Mutating a minibinder against a DUF7700 domain-containing protein

The target is a DUF7700 domain-containing protein from Poribacteria bacterium.

Target sequence: MANQKHDLVEYPIQDNVRLEAYWRDDAGGRGPAASLYVYDDEIMRFDCFGSDNGHCHFNLRQTRGRRWMYPEGSFQDHIQQSLFDLRTNLNFCLQTHQDERVQEVQIERESLEQAAQQVEAHLLVLADKLQHDIT

Starting binder, the first reference: MSEDKKEPFTEEELKKILEIVEKHMRRFLEEFKEEKRRAKSSKDKEKLEKRKKYQLQFYFFVFYIFVFDFLENKAR

Predicted complex (target, then binder):
Amino acid sequence: MANQKHDLVEYPIQDNVRLEAYWRDDAGGRGPAASLYVYDDEIMRFDCFGSDNGHCHFNLRQTRGRRWMYPEGSFQDHIQQSLFDLRTNLNFCLQTHQDERVQEVQIERESLEQAAQQVEAHLLVLADKLQHDIT
Amino acid sequence: MSEDKKEPFTEEELKKILEIVEKHMRRFLEEFKEEKRRAKSSKDKEKLEKRKKYQLQFYFFVFYIFVFDFLENKAR
């Protein structure tokens, strides 16, 4: 089954760069999630699944979808960890990407920060929804 | 996922990636030293130490992935 994105909101950052915030439920877990896209390629994905299931992916083709696991925690803990990872590792992910167009992208920090705050807000709403199982 | 290109590792590409890892790790550690020096409480310093540990583990994880994948591909 395809990984369906529920309650998806897109947050543009600049040309060819956007964040998405949604929730998902698949074999890997259930919870809030976010994706960073550059040239329609998913550069980072954050699966804020809570418990011991929270993790992120970066440069998915190059890393073959391997998971960097978050410490055990709540949805909210994993959302905060994902925002830290986004802020801390985005340039690393761009520079290590195999596509030269991606390597050359310069993301304006203020625009990224504004989008990250909006993503945080939406993910926290989704976390509350999922904890109360109001689907 | 995409099936476009799956592991186009040359030794030169690996070296480039590892140099980027080292550069980002060095920059992170220098910024961490400055942040810790400016921290006002022992609680804030403790939080910074946890973040440092987490981030260093991330760089080791990345290092392991690319080196392991390179060596695995070479053995095939």

All structures and effects on binding described here are computed predictions, not measurements.

1. Ser2Asn + Phe28Arg. Binder Ser2 has no steady target contact, and Phe28 only grazes target Thr88. With these mutations, the complex is predicted to form less readily, so the reference stays. Asn2 remains free and Arg28 packs on target Thr88, but binder Tyr54 loses target Phe84. Small gains appear elsewhere, and the contacts do not clearly explain the decline.

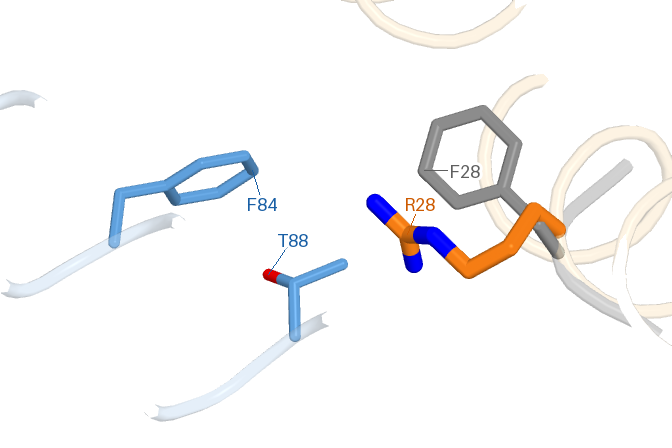
Phe28Arg beside target Phe84 and Thr88, with the old side chain gray, the new one orange and target residues blue. Here and below, any dashes link polar atoms that lie close in one sampled model; some don't hold up in repeat predictions, and the text doesn't count them.

2. Lys5Asp + His24Met. Binder Lys5 lies in a loop without steady contacts, while His24, on helix 1, packs against target Asn91 and Phe92 and hydrogen-bonds to Gln95. The predicted consequence for complex formation is a large loss. Asp5 also touches nothing steadily, and Met24 keeps only target Phe92, which binder Ile20 loses. Methionine is a poor hydrogen-bonding partner, making position 24 the likelier cause.

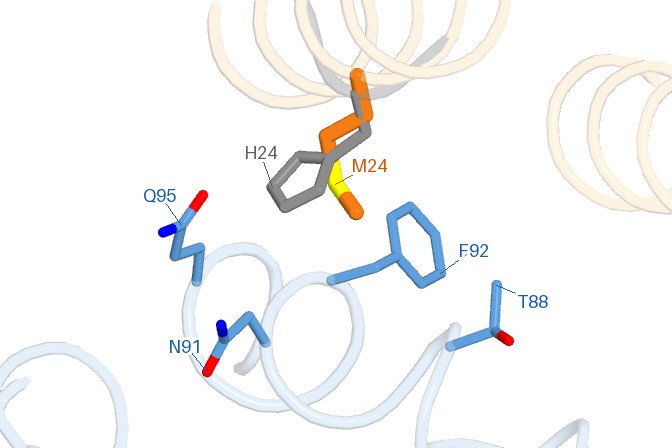
His24Met with target Thr88, Asn91, Phe92 and Gln95.

3. Ile65Val + Phe66Tyr. On binder helix 2, Ile65 rests against target Thr63 and Arg66, and Phe66 brushes target Gln62 and Thr63. The variant's modelled grip on the target loosens. Yet Val65 keeps both partners, and Tyr66 packs on target Phe58 and hydrogen-bonds to Asn59 and Gln62. The contacts leave this result unexplained, a reminder that added hydrogen bonds need not improve a design.

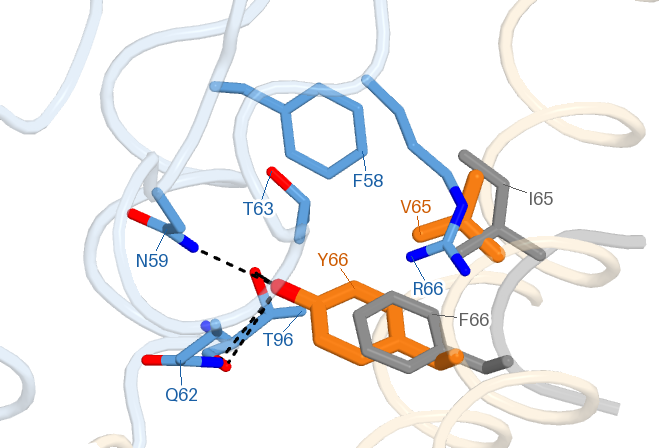
Ile65Val + Phe66Tyr with target Phe58, Asn59, Gln62, Thr63, Arg66 and Thr96.

4. Phe58Leu + Glu72Ile. Binder Phe58 sits among the target's own Phe58, Trp68, Asn89 and Phe92, and binder Glu72 forms a salt bridge with target Arg64. Predicted binding drops. Leu58 no longer reaches target Phe92, and Ile72 has no steady partner. A smaller side chain may underfill the aromatic pocket, but the missing charge pair could matter as well.

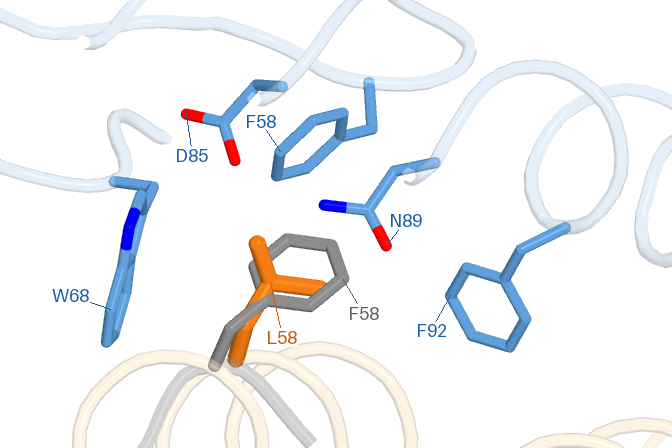
Phe58Leu with target Phe58, Trp68, Asp85, Asn89 and Phe92.

5. Lys16Tyr + Tyr54Val. Binder Lys16 just reaches target Gln103. Binder Tyr54 packs against target Trp68, Gln81, Phe84 and Asp85, hydrogen-bonding to all but Phe84. After these mutations, the complex is expected to form much less readily. Tyr16 only skims target Gln95, and Val54 makes glancing contact with target Trp68, Pro71 and Gln81. Valine has neither a broad ring nor a hydroxyl, which probably accounts for most of the loss.

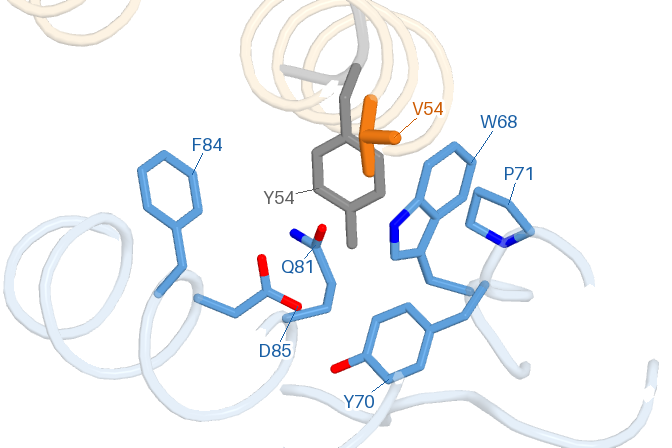
Tyr54Val with target Trp68, Tyr70, Pro71, Gln81, Phe84 and Asp85.

6. Val21Ala + Ile65Lys. Binder Val21 packs on target Phe92, and Ile65 on target Thr63 and Arg66. The computed effect on complex formation is a large loss. Ala21 still meets target Phe92, but Lys65 brings a positive charge close to target Arg66, and binder Asp69 loses its salt bridge to target Arg64. Repulsion from this arginine-rich loop is plausible, though the smaller alanine may also contribute.

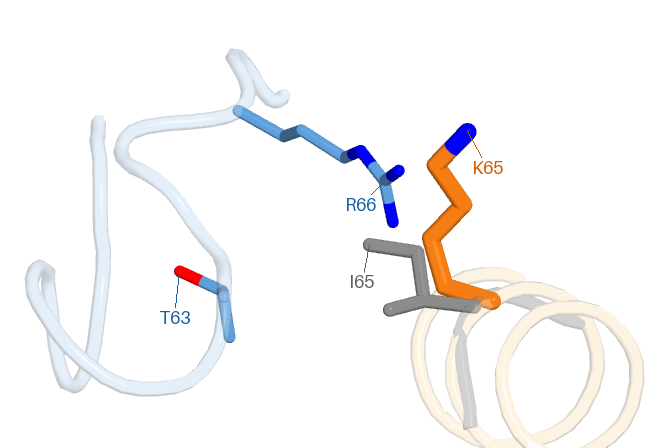
Ile65Lys with target Thr63 and Arg66.

7. Tyr54Ser + Phe68Asp. Binder Tyr54 holds its network around target Trp68, Gln81, Phe84 and Asp85, while binder Phe68 lightly touches target Arg66. This variant's predicted grip loosens sharply. Asp68 gains a salt bridge to target Arg66, but Ser54 merely grazes target Trp68. Serine has a hydroxyl without tyrosine's reach or surface, and the new charge pair apparently cannot compensate.

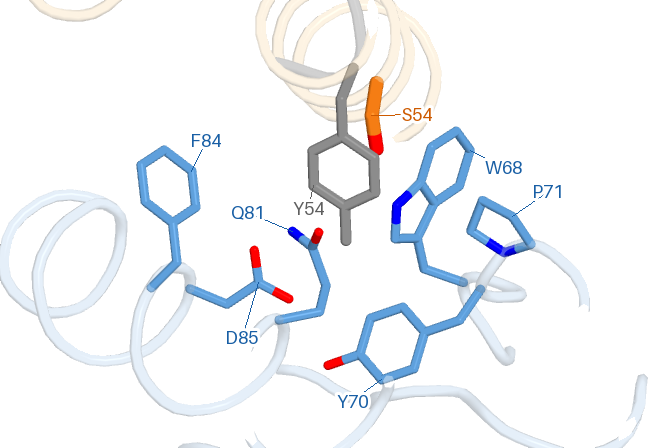
Tyr54Ser with target Trp68, Tyr70, Pro71, Gln81, Phe84 and Asp85.

8. His24Gln + Gln57Val. Binder His24 contacts target Asn91, Phe92 and Gln95, and binder Gln57 lies against target Trp68. Binding falls steeply in the model. Val57 preserves the contact with target Trp68, whereas Gln24 retains only target Phe92. Glutamine can form hydrogen bonds but makes none to target Gln95 here, suggesting that the site needs histidine's shape as well as its polarity.

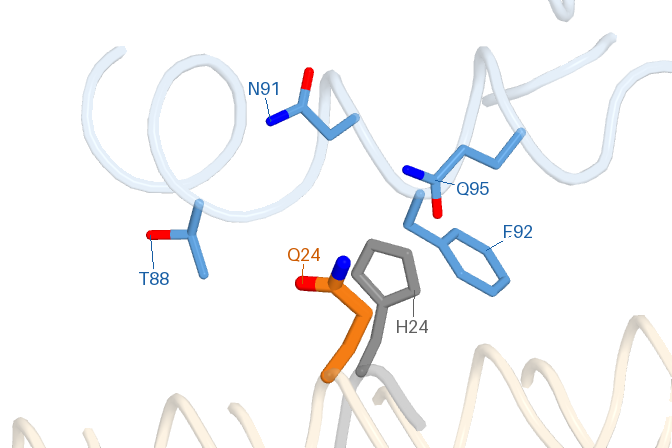
His24Gln with target Thr88, Asn91, Phe92 and Gln95.

9. Arg51Lys + Phe58His. Binder Arg51 packs on target Phe84, and binder Phe58 occupies the pocket of target Phe58, Trp68, Asn89 and Phe92. With this pair, the complex is predicted to form far less readily. Lys51 keeps its contact, but His58 loses target Asn89 and Phe92, and binder Phe61 and Val62 both lose target Phe58. Like leucine, histidine seems unable to fill the pocket, and its polarity may be a further handicap.

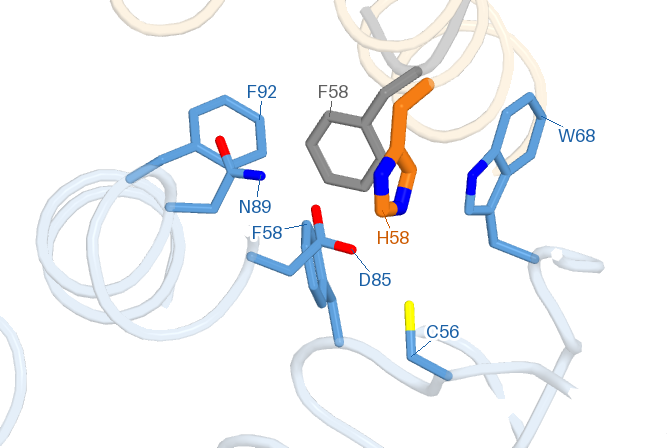
Phe58His with target Cys56, Phe58, Trp68, Asp85, Asn89 and Phe92.

10. His24Arg + Gln57His. Binder His24 bonds to target Gln95 while packing on Asn91 and Phe92, and binder Gln57 leans on target Trp68. The modelled result for complex formation is a large loss. Arg24 and His57 make only faint contact with those same partners. Long, flexible arginine appears a poor substitute for a compact ring, although weaker packing at position 57 may share the blame.

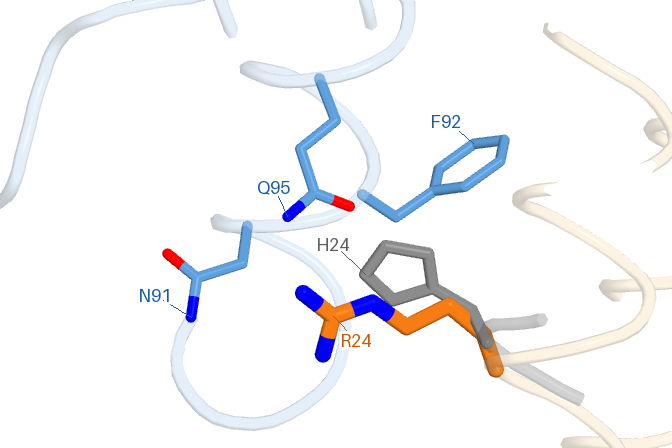
His24Arg with target Asn91, Phe92 and Gln95.

11. Ile17Arg + Arg51Gln. Binder Ile17 grazes target Thr96, and Arg51 packs on target Phe84. The variant's predicted grip tightens, and it becomes the reference, carrying both mutations forward. Arg17 only brushes target Gln62, Thr96 and Gln98, while Gln51 keeps target Phe84. Elsewhere, binder Ile65 gains target Phe58, and binder Phe66 gains target Phe92 and Thr96. The benefit may come from helix 2 settling more closely, but neither mutation can be credited alone.

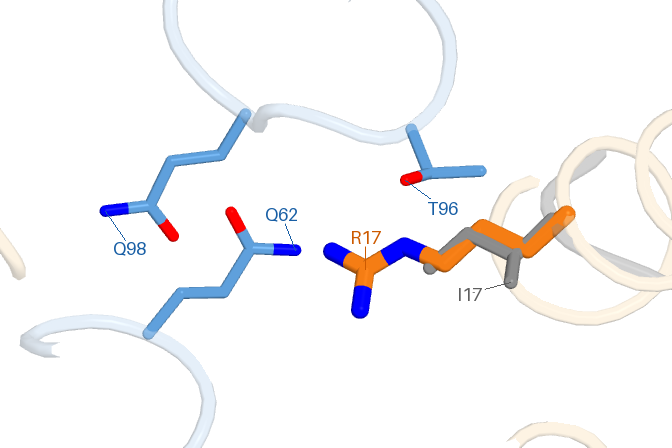
Ile17Arg with target Gln62, Thr96 and Gln98.

12. Gln55Asn + Gln57Gly. Binder Gln55 packs on target Thr88 and hydrogen-bonds to Asn89, and binder Gln57 rests on target Trp68. Binding rises according to the model, so both mutations enter the reference. Asn55 keeps the bond to target Asn89 and now packs on Phe84, while Gly57 hardly meets target Trp68. Binder Gln51 gains a hydrogen bond to target Gln81, and binder Tyr59 packs on and bonds to target Asn89. The shorter side chains may let these polar contacts form, outweighing some packing lost by binder Phe61 and Phe66.

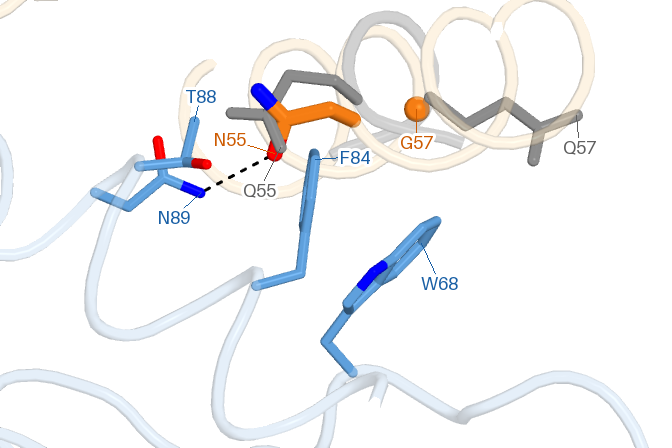
Gln55Asn + Gln57Gly with target Trp68, Phe84, Thr88 and Asn89.

13. Pro8Ile + Val21Ala. Binder Pro8 is a loop residue with no steady partner, and Val21 packs on target Phe92. Upon mutation, the complex is expected to form less readily, and the reference stands. Ile8 stays free and Ala21 still touches target Phe92, but binder Ile20 loses that ring and binder Tyr59 stops packing on target Asn89. Valine's two extra methyl groups may help seat helix 1.

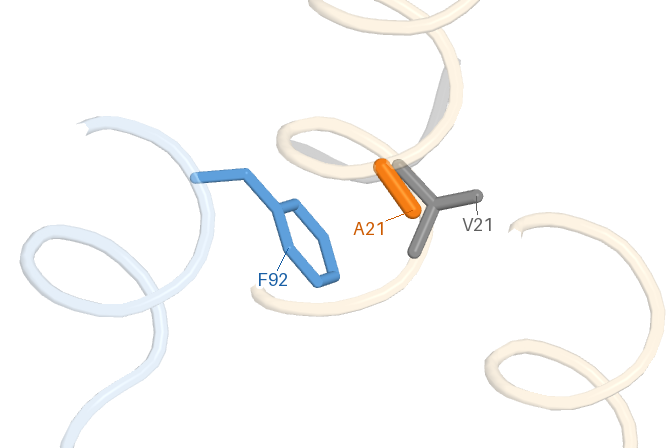
Val21Ala with target Phe92.

14. Lys5Glu + Pro8Ile. Neither binder loop residue touches the target steadily. The prediction for complex formation is essentially no difference, and the reference is kept. Glu5 and Ile8 make no steady contacts either. This apparent tolerance points toward Val21Ala as the cause of the loss in variant 13, and toward His24Met in variant 2.

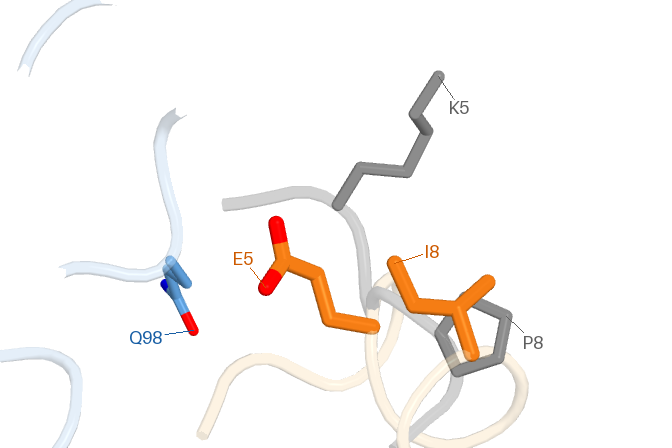
Lys5Glu + Pro8Ile with target Gln98, the old binder overlaid on the new pose.

15. Val62Phe + Glu72Arg. Binder Val62 packs between target Phe58 and Phe92, and Glu72 pairs with target Arg64. The computed grip of this variant loosens. Phe62 keeps both aromatic partners and adds target Thr63, but Arg72 puts a like charge near target Arg64, and binder Tyr59 loses its packing on target Asn89. Replacing attraction with repulsion is a likely cost, and the bulkier ring may add another.

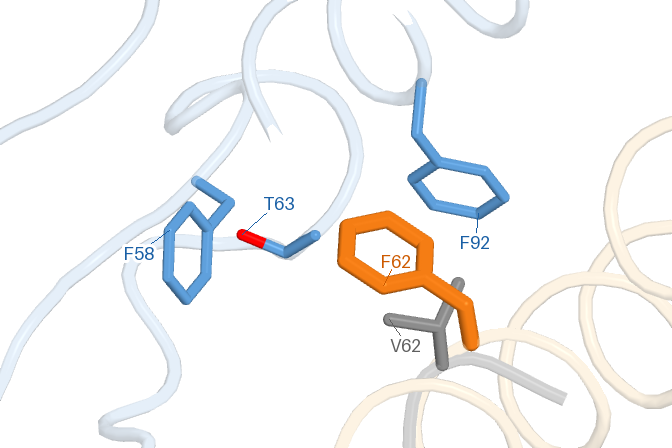
Val62Phe with target Phe58, Thr63 and Phe92.

16. His24Phe + Val62Phe. Binder His24 supplies the hydrogen bond to target Gln95, and Val62 contacts target Phe58 and Phe92. Predicted binding drops sharply. Phe24 packs on target Asn91, Phe92 and Gln95 without that bond, and Phe62 keeps valine's partners. Binder Gln51 loses its bond to target Gln81, and Tyr59 its packing on target Asn89. A ring alone seems insufficient at position 24, and two enlarged side chains may crowd target Phe92.

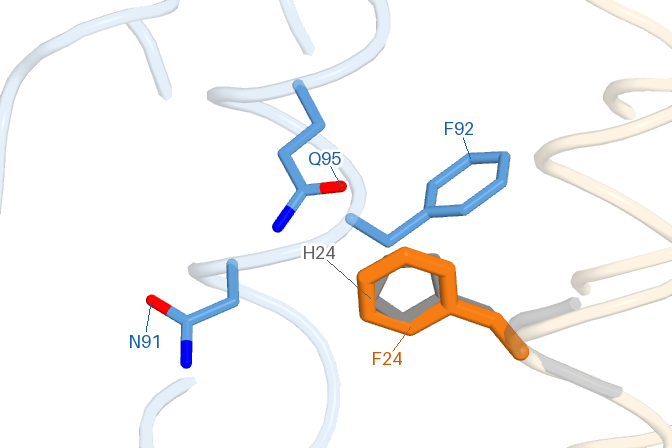
His24Phe with target Asn91, Phe92 and Gln95.

17. Val21Ala + Asp44Asn. Binder Val21 lies against target Phe92, while Asp44 has no steady target contact. With these mutations, the complex is predicted to form much less readily. Ala21 still reaches target Phe92 and Asn44 remains free. Binder Ile20 and Tyr59 lose target Phe92, although binder Phe66 gains it. Every variant containing Ala21 fares worse, which implicates the smaller side chain, but the contacts do not explain why this loss exceeds that of variant 13.

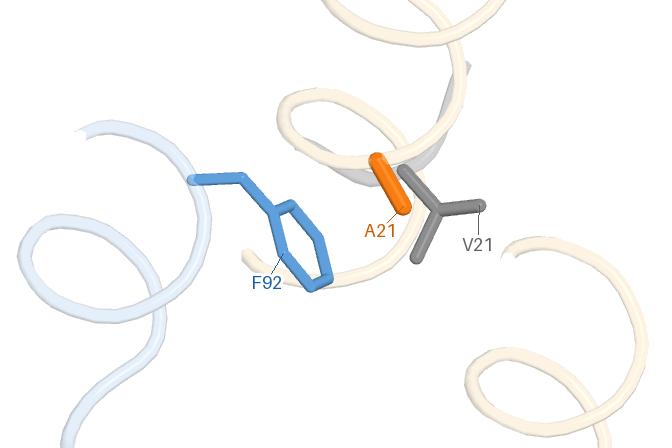
Val21Ala with target Phe92.

The best design overall is variant 12, which carries Ile17Arg + Arg51Gln + Gln55Asn + Gln57Gly. It is predicted to bind better than the starting design, with a confidently modelled interface.

Its sequence: MSEDKKEPFTEEELKKRLEIVEKHMRRFLEEFKEEKRRAKSSKDKEKLEKQKKYNLGFYFFVFYIFVFDFLENKAR

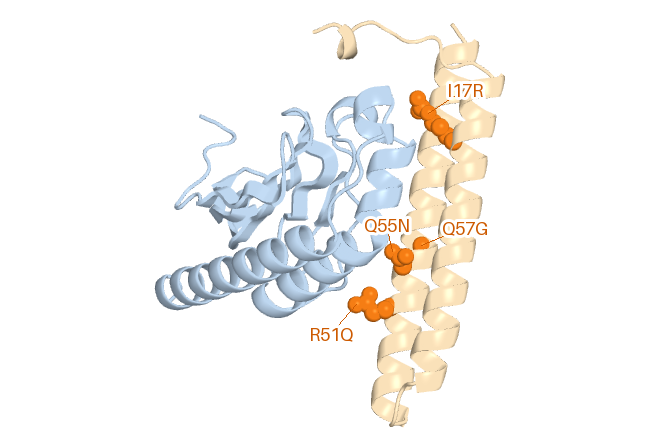
The whole final complex, with the target pale blue, the binder pale orange and side chains that differ from the start as orange spheres.

Because the mutations come in pairs, what this target wants is inferred from recurring patterns. The predictions favor two aromatic anchors on binder helix 2. Tyr54 offers a broad ring and a hydroxyl to the site around target Trp68 and Asp85, and binder Phe58 fills the pocket of target Phe58, Trp68, Asn89 and Phe92. Variants with smaller side chains at either position fare worse. On helix 1, the predictions favor His24, which combines packing with a hydrogen bond to target Gln95 that methionine, glutamine, arginine and phenylalanine all fail to make.

Around these anchors, the favored binder residues are medium-sized and hydrophobic: Ile20, Val21 and Val62 against target Phe92, and Ile65 against target Phe58 and Arg66. Neutral polar groups suit the edge, with binder Gln51 bonding to target Gln81, and binder Asn55 and Tyr59 to target Asn89. Acidic binder Asp69 and Glu72 complement the loop bearing target Arg64 and Arg66. Binder positions 5 and 8 appear tolerant, and position 57 can do without a side chain, at least alongside Asn55. The predictions argue against alanine at binder position 21, phenylalanine at 62, positive charge at 65 or 72, and giving up an anchor for a new contact at the rim.